Mutations in a nanobody designed against a TfoX/Sxy family protein

The target is a TfoX/Sxy family protein from Candidatus Comchoanobacteraceae.

Target sequence: MDRQETISQLKKIKNIGPAMAKKLYDAEIYRLEDLIKLGAEEAYIKIDESGGFCGIHHPAYLYALEGAIIDCGWKDLPQERKHELKAFAARL

Starting nanobody, numbered sequentially along the chain: EVQLVESGGGLVQPGGSLRLSCAASGFTFSSYLMSWVRQAPGKGLEWVSYIGVSGKLINYADSVKGRFTISRDNSKNTLYLQMNSLRAEDTASYYCARFSTRRAAYDVWGQGTLVTVSS

Structure prediction before any mutation:
């Protein structure tokens, strides 16, 4: 599958818009199963290492990735998990 | 106590159907992606299907697409697998598993229910 088709498929994932789909592709994350195997934290690190966040870190990106994995809106994650992800982001 | 308990396995002829259930307790079932994983006698684990928390995100192994249907009822804390058009190669112990996003791995497993497809 080429870049444009891969990005189009990534955009179908919950919480994943055009910008995040491009970031995922550039970090060599091409499908939902890749994201599931990495987990939100490791996927976030891969995007950051590829330059995808341009040094700008916000916990909402982690919430979006977590919700994509479990099929949950990023605002609706369990509060305890949100706190964990926010703490993770703060340590970067 | 976190538990997953499968039921519904048995002996069935090729072409037959079975419905497996997995009763969850001791955790917030509706917050977890859930899967069915099977193990044929003398073989390794083979992932079968997963379902997201809302029931909308569903995927299947190619070997079962079109024949198996995963579903969940969050009000009953129960995961299901409807198995149609069963084949001898579907003979396996079927396990219900909870996915941990913290570990990126399945962290709670049931004891399995045996499905035997034999003529």
């Amino acid at each position: 599958m080429d870049r444009q088709e891969t990005i189009s498929q990534l955009k179908k994932i919950k919480n994943i818009g055009p910008a995040m789909a491009k970031k995922l592709y550039d970090a060599e994350i091409y499908r939902l199963e890749d994201l599931i195997k990495l987990g939100a934290e490791e996927a976030y690190i891969k995007i950051d290492e590829s330059g995808g966040f341009c040094g700008i870190h916000h916990p909402a990106y982690l919430y979006a990735l977590e919700g994509a994995i479990i099929d949950c809106g990023w605002k609706d994650l369990p509060q305890e998990r949100k706190h964990e992800l926010k703490a993770f982001a703060a340590r970067l | 106590e976190v538990q997953l308990v499968e039921s519904g396995g048995g002996l069935v002829q090729p072409g037959g159907s079975l419905r497996l259930s997995c009763a969850a307790s001791g955790f917030t079932f509706s917050s977890y992606l859930m899967s069915w994983v099977r193990q044929a006698p003398g073989k390794g684990l083979e992932w079968v299907s997963y379902i997201g928390v809302s029931g909308k995100l569903i995927n299947y192994a190619d070997s079962v697409k079109g024949r198996f249907t995963i579903s969940r009822d969050n009000s009953k804390n129960t995961l299901y697998l409807q198995m149609n058009s069963l084949r001898a190669e579907d003979t396996a112990s079927y396990y219900c598993a909870r996915f941990s996003t913290r570990r990126a791995a399945y962290d709670v497993w049931g004891q399995g229910t045996l499905v035997t497809v034999s003529s």

All structures and binding changes reported here are computed predictions for each variant, not measurements.

Step 1. With S100D in place, the binder is predicted to bind the target better. Neither serine nor aspartate at this CDR3 position makes a steady target contact, so the contacts do not explain the gain. S100D is carried forward.

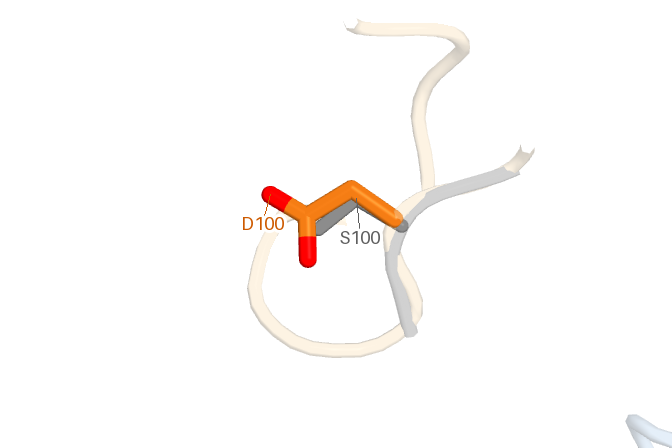
S100D, with the old side chain in gray and the new in orange; target residues, blue in these close-ups, are too distant to appear. These views use one predicted model apiece and draw its polar contacts as dashes; the description keeps to bonds found in a majority of the models.

Step 2. Here L33D and Y50F sharply lower predicted binding, leaving no reliable model of the complex. In the best design so far, CDR1 Leu33 rests against target Ile70, while CDR2 Tyr50 hydrogen-bonds to target Glu33 and contacts Ile36. Aspartate puts a charge at a hydrophobic contact and phenylalanine lacks the bonding hydroxyl, so either could be responsible. Both are dropped.

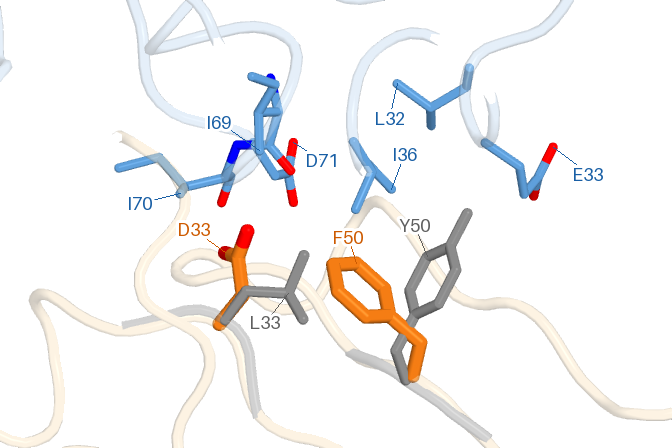
L33D and Y50F, overlaid on the earlier pose, near target Glu33, Ile36 and Ile70.

Step 3. In the L33I/V53L variant, predicted recognition of the target is far poorer, and the binder's placement is uncertain. CDR2 Val53 normally lies against target Ile70 and Cys72 and forms a backbone-to-backbone hydrogen bond with Ile70. Both mutations preserve hydrophobicity, which suggests that shape matters around Ile70. Neither is kept.

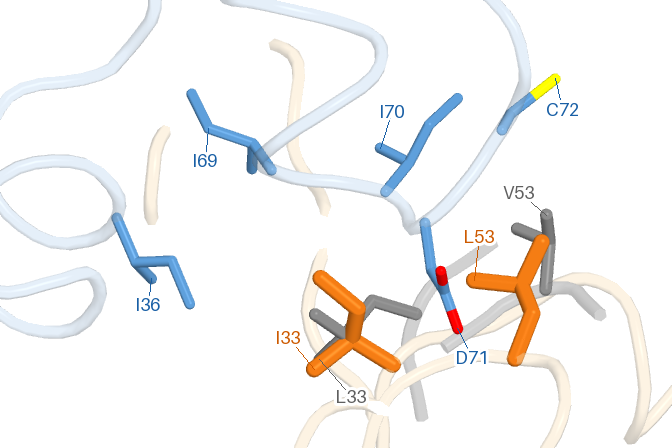
L33I and V53L near target Ile70 and Cys72.

Step 4. Carrying Y50F and A104S, the binder is expected to bind much more weakly, with no dependable pose. The Tyr50 hydroxyl is again removed, and CDR3 Ala104, which only grazes target Ile36 through Gly39, becomes polar. The parallel with step 2 casts suspicion on Y50F without isolating it. Both are discarded.

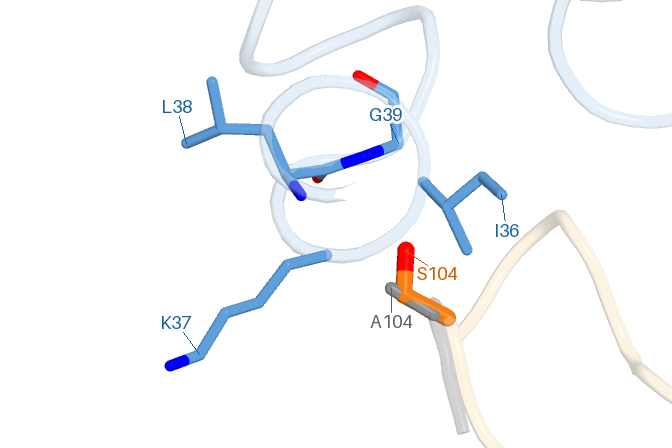
A104S beside target Ile36, Lys37, Leu38 and Gly39.

Step 5. Together, K56N, F99W and R102K lower predicted binding. CDR2 Asn56 retains the backbone hydrogen bond to target Asp71, and CDR3 Trp99 contacts target Ile36 as phenylalanine did. Lys102, however, loses the arginine's salt bridge to target Glu84 and its packing against the like-charged Arg81. Binder Ser54 gains bonds to Asp71, but Leu33 leaves Ile70. The lost contacts may explain the decline, and the set is dropped.

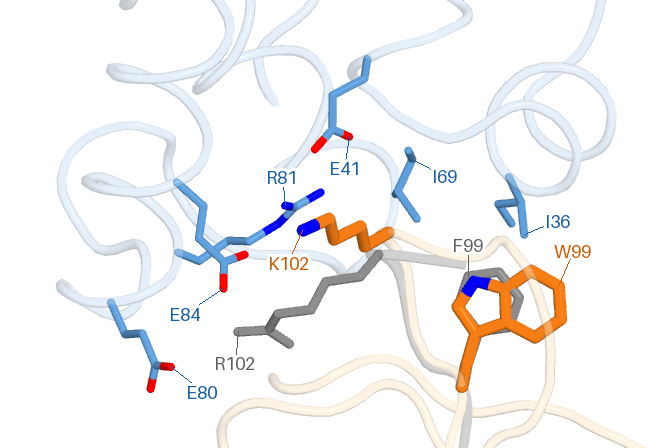
F99W and R102K with target Ile36, Arg81 and Glu84.

Step 6. For the Y50W/S54N/L57P variant, modelled recognition is far poorer and no clear pose emerges. In the unmutated CDR2, Ser54 hydrogen-bonds to target Asp71, while Leu57 contacts target Leu32 and Asp71 and bonds to the latter through its backbone. Proline has no backbone NH to donate, and tryptophan may crowd the Tyr50 site. None is retained.

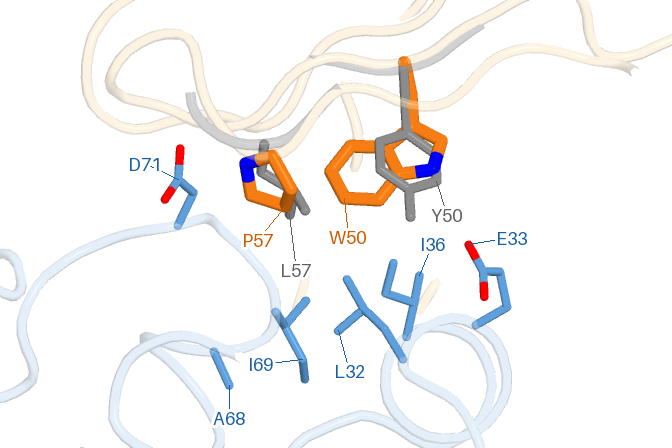
Y50W and L57P, overlaid on the earlier pose, near target Leu32, Glu33, Ile36 and Asp71.

Step 7. With T101S alone, the binder is predicted to bind the target less well. Serine preserves this CDR3 position's hydrogen bond to target Glu66 but loses threonine's packing against it, suggesting that the methyl group contributes. A backbone bond to target Asp71 also shifts from binder Lys56 to Ser54. Thr101 stays.

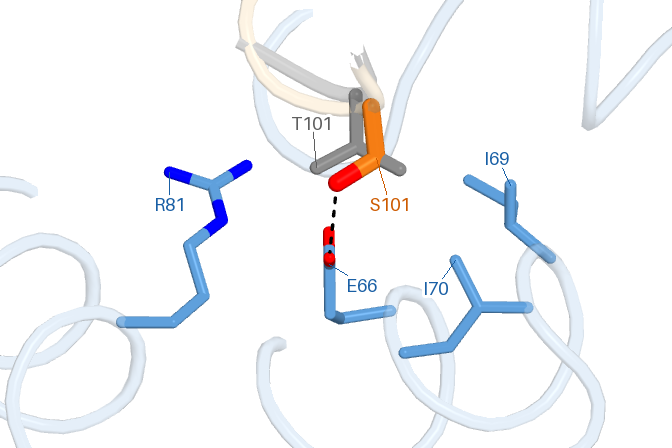
T101S beside target Glu66, Ile69 and Ile70.

Step 8. Here L57N, F99V and R102K greatly reduce predicted binding, and the complex cannot be modelled with confidence. Valine may be too short to reach target Ile36, lysine lacked the Glu84 salt bridge in step 5, and asparagine replaces a hydrophobic contact with target Leu32. Their effects cannot be separated, and all are set aside.

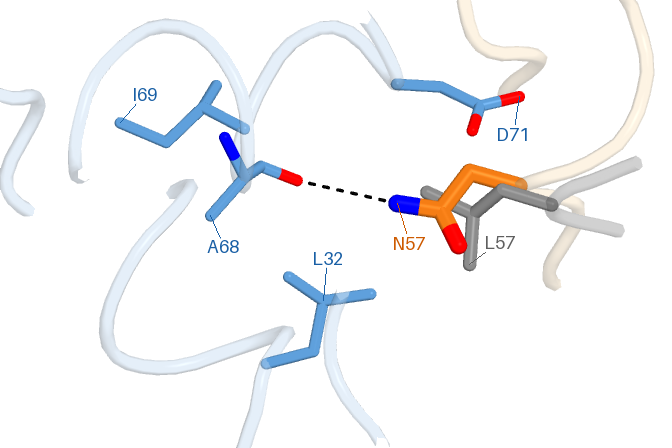
L57N near target Leu32, Ala68, Ile69 and Asp71.

Step 9. In the L33F/L57I/F99A variant, computed recognition is much poorer, without a trustworthy pose. The mutations reshape the hydrophobic contacts with target Ile70, Leu32 and Ile36, respectively. Alanine removes an entire ring, while the other two alter bulk or branching, and any could spoil the fit. None is adopted.

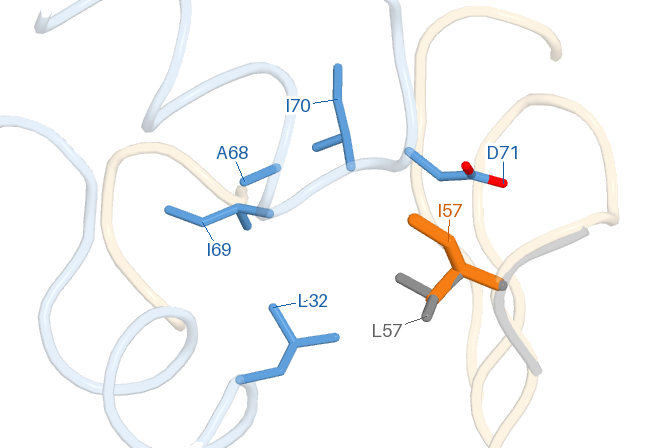
L57I, overlaid on the earlier pose, near target Leu32 and Asp71.

Step 10. With S31H, Y50H and S54I, the binder is predicted to bind far worse. CDR1 His31 contacts target Pro78 more fully than serine did, but His50 loses the hydrogen bond to target Glu33 and only brushes Ile36. Ile54 touches target Asp71 without bonding to it. The bonds from binder Lys56 to Asp71 and Asn59 to Glu33 also disappear. Losing partners for both carboxylates probably outweighs the added packing, and the set is dropped.

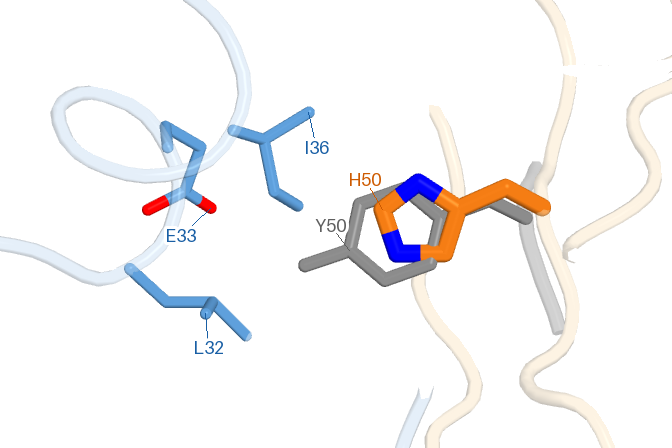
Y50H near target Leu32, Glu33 and Ile36.

Step 11. Together, K56N, L57N and A104V raise predicted binding. Asn56 keeps its backbone bond to target Asp71 and adds packing there. Asn57 still contacts target Leu32 and Asp71, but trades its backbone bond to Asp71 for hydrogen bonds to the backbone of Ala68 and Ile69. Val104 settles against target Lys37, Leu38 and Gly39, which alanine only skimmed. Binder Tyr50 and Val53 also gain packing, and Ser54 exchanges a side-chain bond to Asp71 for a backbone one. Both asparagines appeared earlier in variants predicted to be weaker, hinting that Val104 helps, although it is not isolated. All three are carried forward.

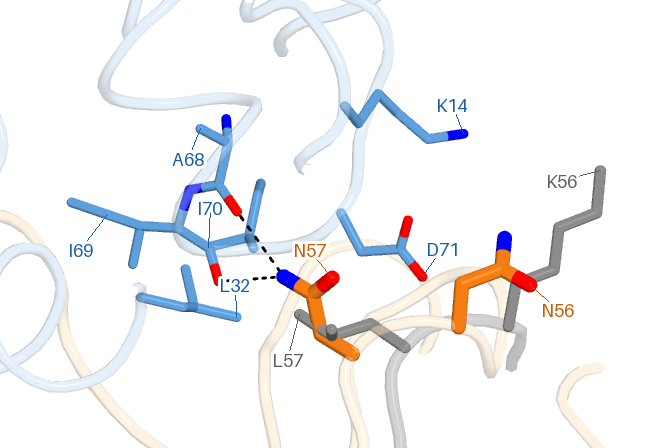
K56N and L57N with target Leu32, Ala68, Ile69 and Asp71.

Step 12. In the N56E/N57L variant, predicted recognition is better. Glu56 keeps the backbone bond to target Asp71 and forms a salt bridge with target Lys14, which may offset sitting near the negative Asp71. The restored Leu57 gives up the bonds to Ala68 and Ile69 and regains its backbone bond to Asp71. Binder Ser54 now hydrogen-bonds to both Lys14 and Asp71. Engaging Lys14 is a plausible source of the gain, and both mutations enter the best design so far.

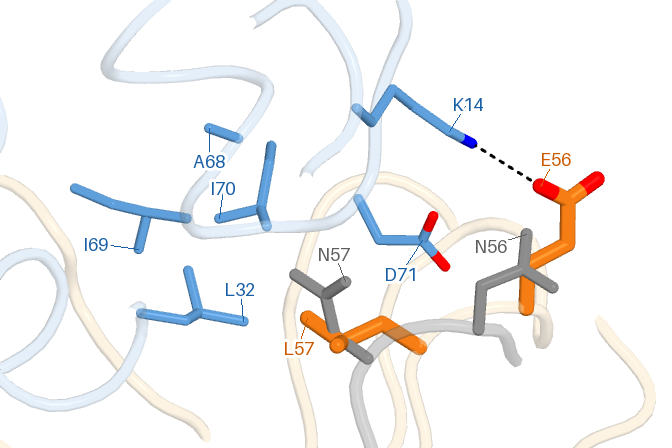
N56E and N57L with target Lys14, Leu32 and Asp71.

Step 13. With Y50L in place, the binder is expected to bind more weakly. Leucine cannot hydrogen-bond to target Glu33 and makes only marginal contact with Ile36. This single mutation suggests that tyrosine's reach and hydroxyl suit the site, consistent with the earlier replacements. Tyr50 stays.

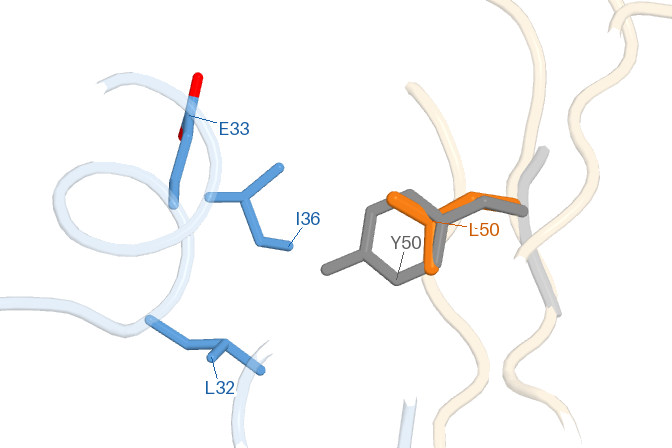
Y50L near target Glu33 and Ile36.

Step 14. Here V53I and E56K cut predicted binding sharply, and the pose becomes unreliable. Lysine replaces the salt-bridge partner of target Lys14 with a like charge. Earlier designs accommodated Lys56, however, so crowding by isoleucine at target Ile70 and Cys72 may matter more. Neither is kept.

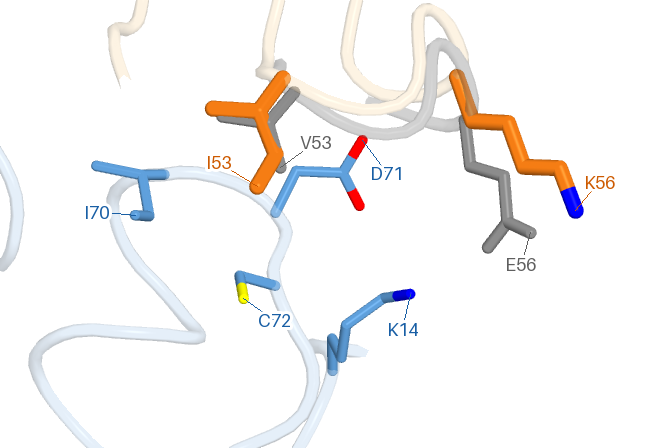
V53I and E56K near target Lys14, Ile70 and Cys72.

Step 15. In the V104G variant, modelled recognition is far poorer. Glycine loses valine's packing against target Lys37 and Leu38, retaining only faint contact with Ile36 and Lys37, and binder Leu33 loses Ile70. The missing side chain, perhaps with added CDR3 flexibility, likely accounts for the drop. Val104 stays.

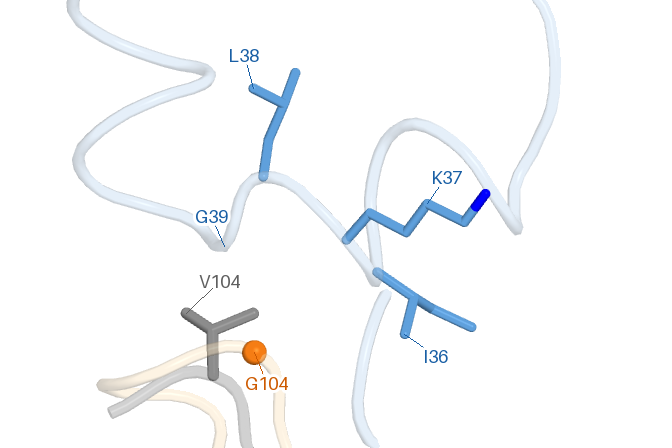
V104G beside target Ile36, Lys37 and Leu38.

Step 16. With G55Y, L57A and N59P, the binder is expected to bind much worse and has no well-defined placement. CDR2 Gly55 bonds to target Asp71 through its backbone, in a turn that may not accept a bulky residue. Alanine shortens the reach toward target Leu32, and proline cannot reproduce Asn59's hydrogen bond to target Glu33. All are discarded.

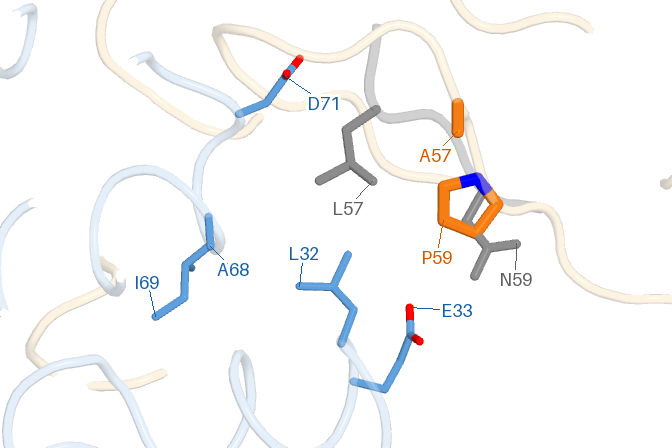
L57A and N59P, overlaid on the earlier pose, near target Leu32, Glu33 and Asp71.

Step 17. Combining Y50R, L57F and N59L strongly lowers predicted binding, with no credible pose. Both hydrogen-bond partners of target Glu33 are replaced, and a larger ring faces target Leu32. Arginine could in principle pair with Glu33, but it does not rescue this combination. None is retained.

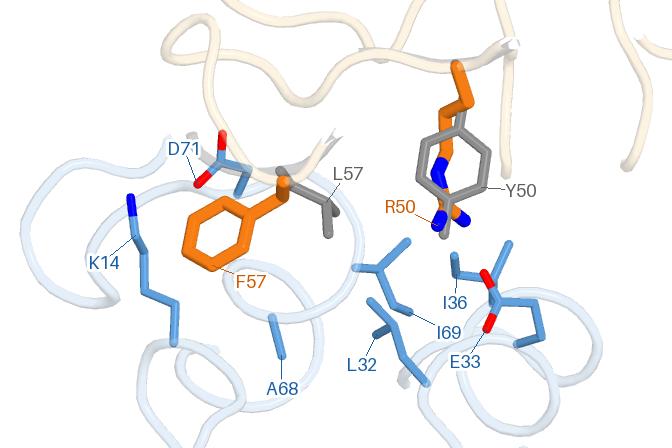
Y50R and L57F, overlaid on the earlier pose, near target Leu32, Glu33 and Ile36.

Step 18. In the S31A/F99L variant, computed recognition is poorer. Ala31, like serine, is only loosely in contact with target Ile70 and Pro78. Leu99 merely grazes target Ile36 and Ile69, whereas phenylalanine sat firmly against Ile36, making the lost ring the likelier cause. Both are dropped.

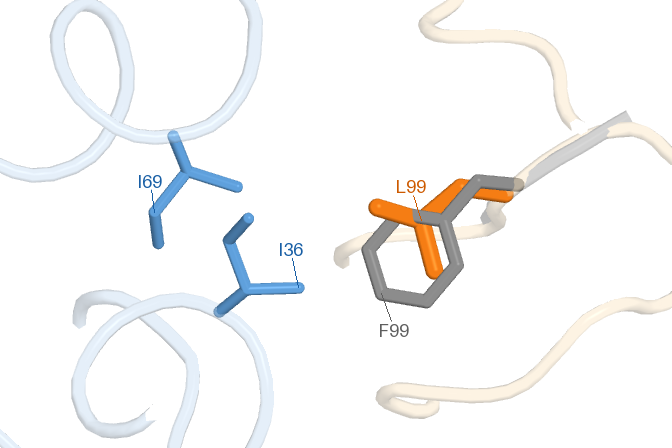
F99L near target Ile36 and Ile69.

Step 19. With G55L, F99Y and R102L, the binder is predicted to bind far worse, and its position is unresolved. The mutations add bulk to the turn at target Asp71, place a hydroxyl near the hydrophobic Ile36 and remove the charge that pairs with Glu84. Any of these could contribute, and none is kept.

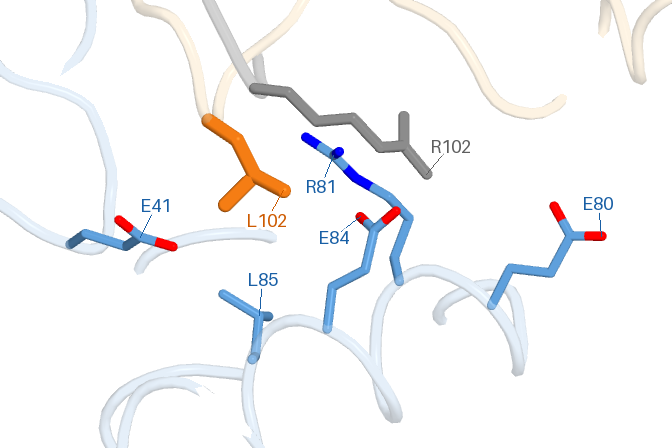
R102L near target Arg81 and Glu84.

The best design overall comes from step 12 and differs from the start by K56E, S100D and A104V. It is predicted to bind far better than the starting nanobody, with a confidently modelled interface.

Final sequence: EVQLVESGGGLVQPGGSLRLSCAASGFTFSSYLMSWVRQAPGKGLEWVSYIGVSGELINYADSVKGRFTISRDNSKNTLYLQMNSLRAEDTASYYCARFDTRRVAYDVWGQGTLVTVSS

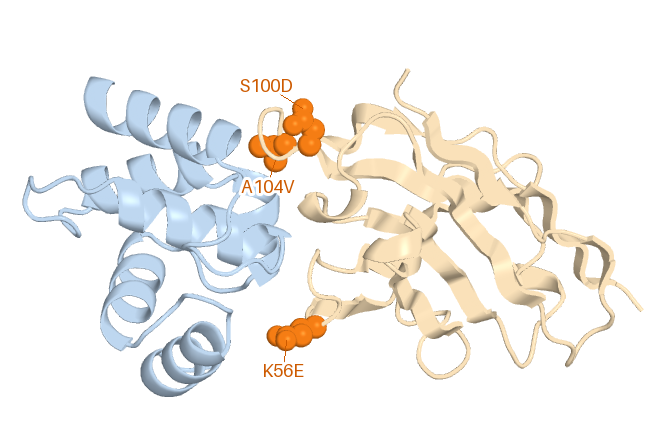
The final complex, with the target in pale blue, the binder in pale orange and side chains that differ from the start as orange spheres.

The predictions favor a binder that closely fits the target's hydrophobic residues: Leu33 and Val53 against Ile70, Tyr50 and Phe99 against Ile36, Leu57 against Leu32, and Val104 against Lys37 and Leu38. Asparagine is also accommodated at binder position 57. The target's charged residues call for well-placed polar partners: Tyr50 and Asn59 for Glu33, Thr101 for Glu66, Arg102 for Glu84, Glu56 for Lys14, and Ser54 with the backbone of residues 54 to 57 for Asp71. Aspartate is favored at binder position 100, although it makes no steady contact.

Single mutations argue against shrinking Tyr50, Thr101 or Val104. Combined mutations suggest, less directly, avoiding different shapes at binder positions 33 and 53, bulk at 55, proline at 57 or 59, and replacement of Phe99 or Arg102.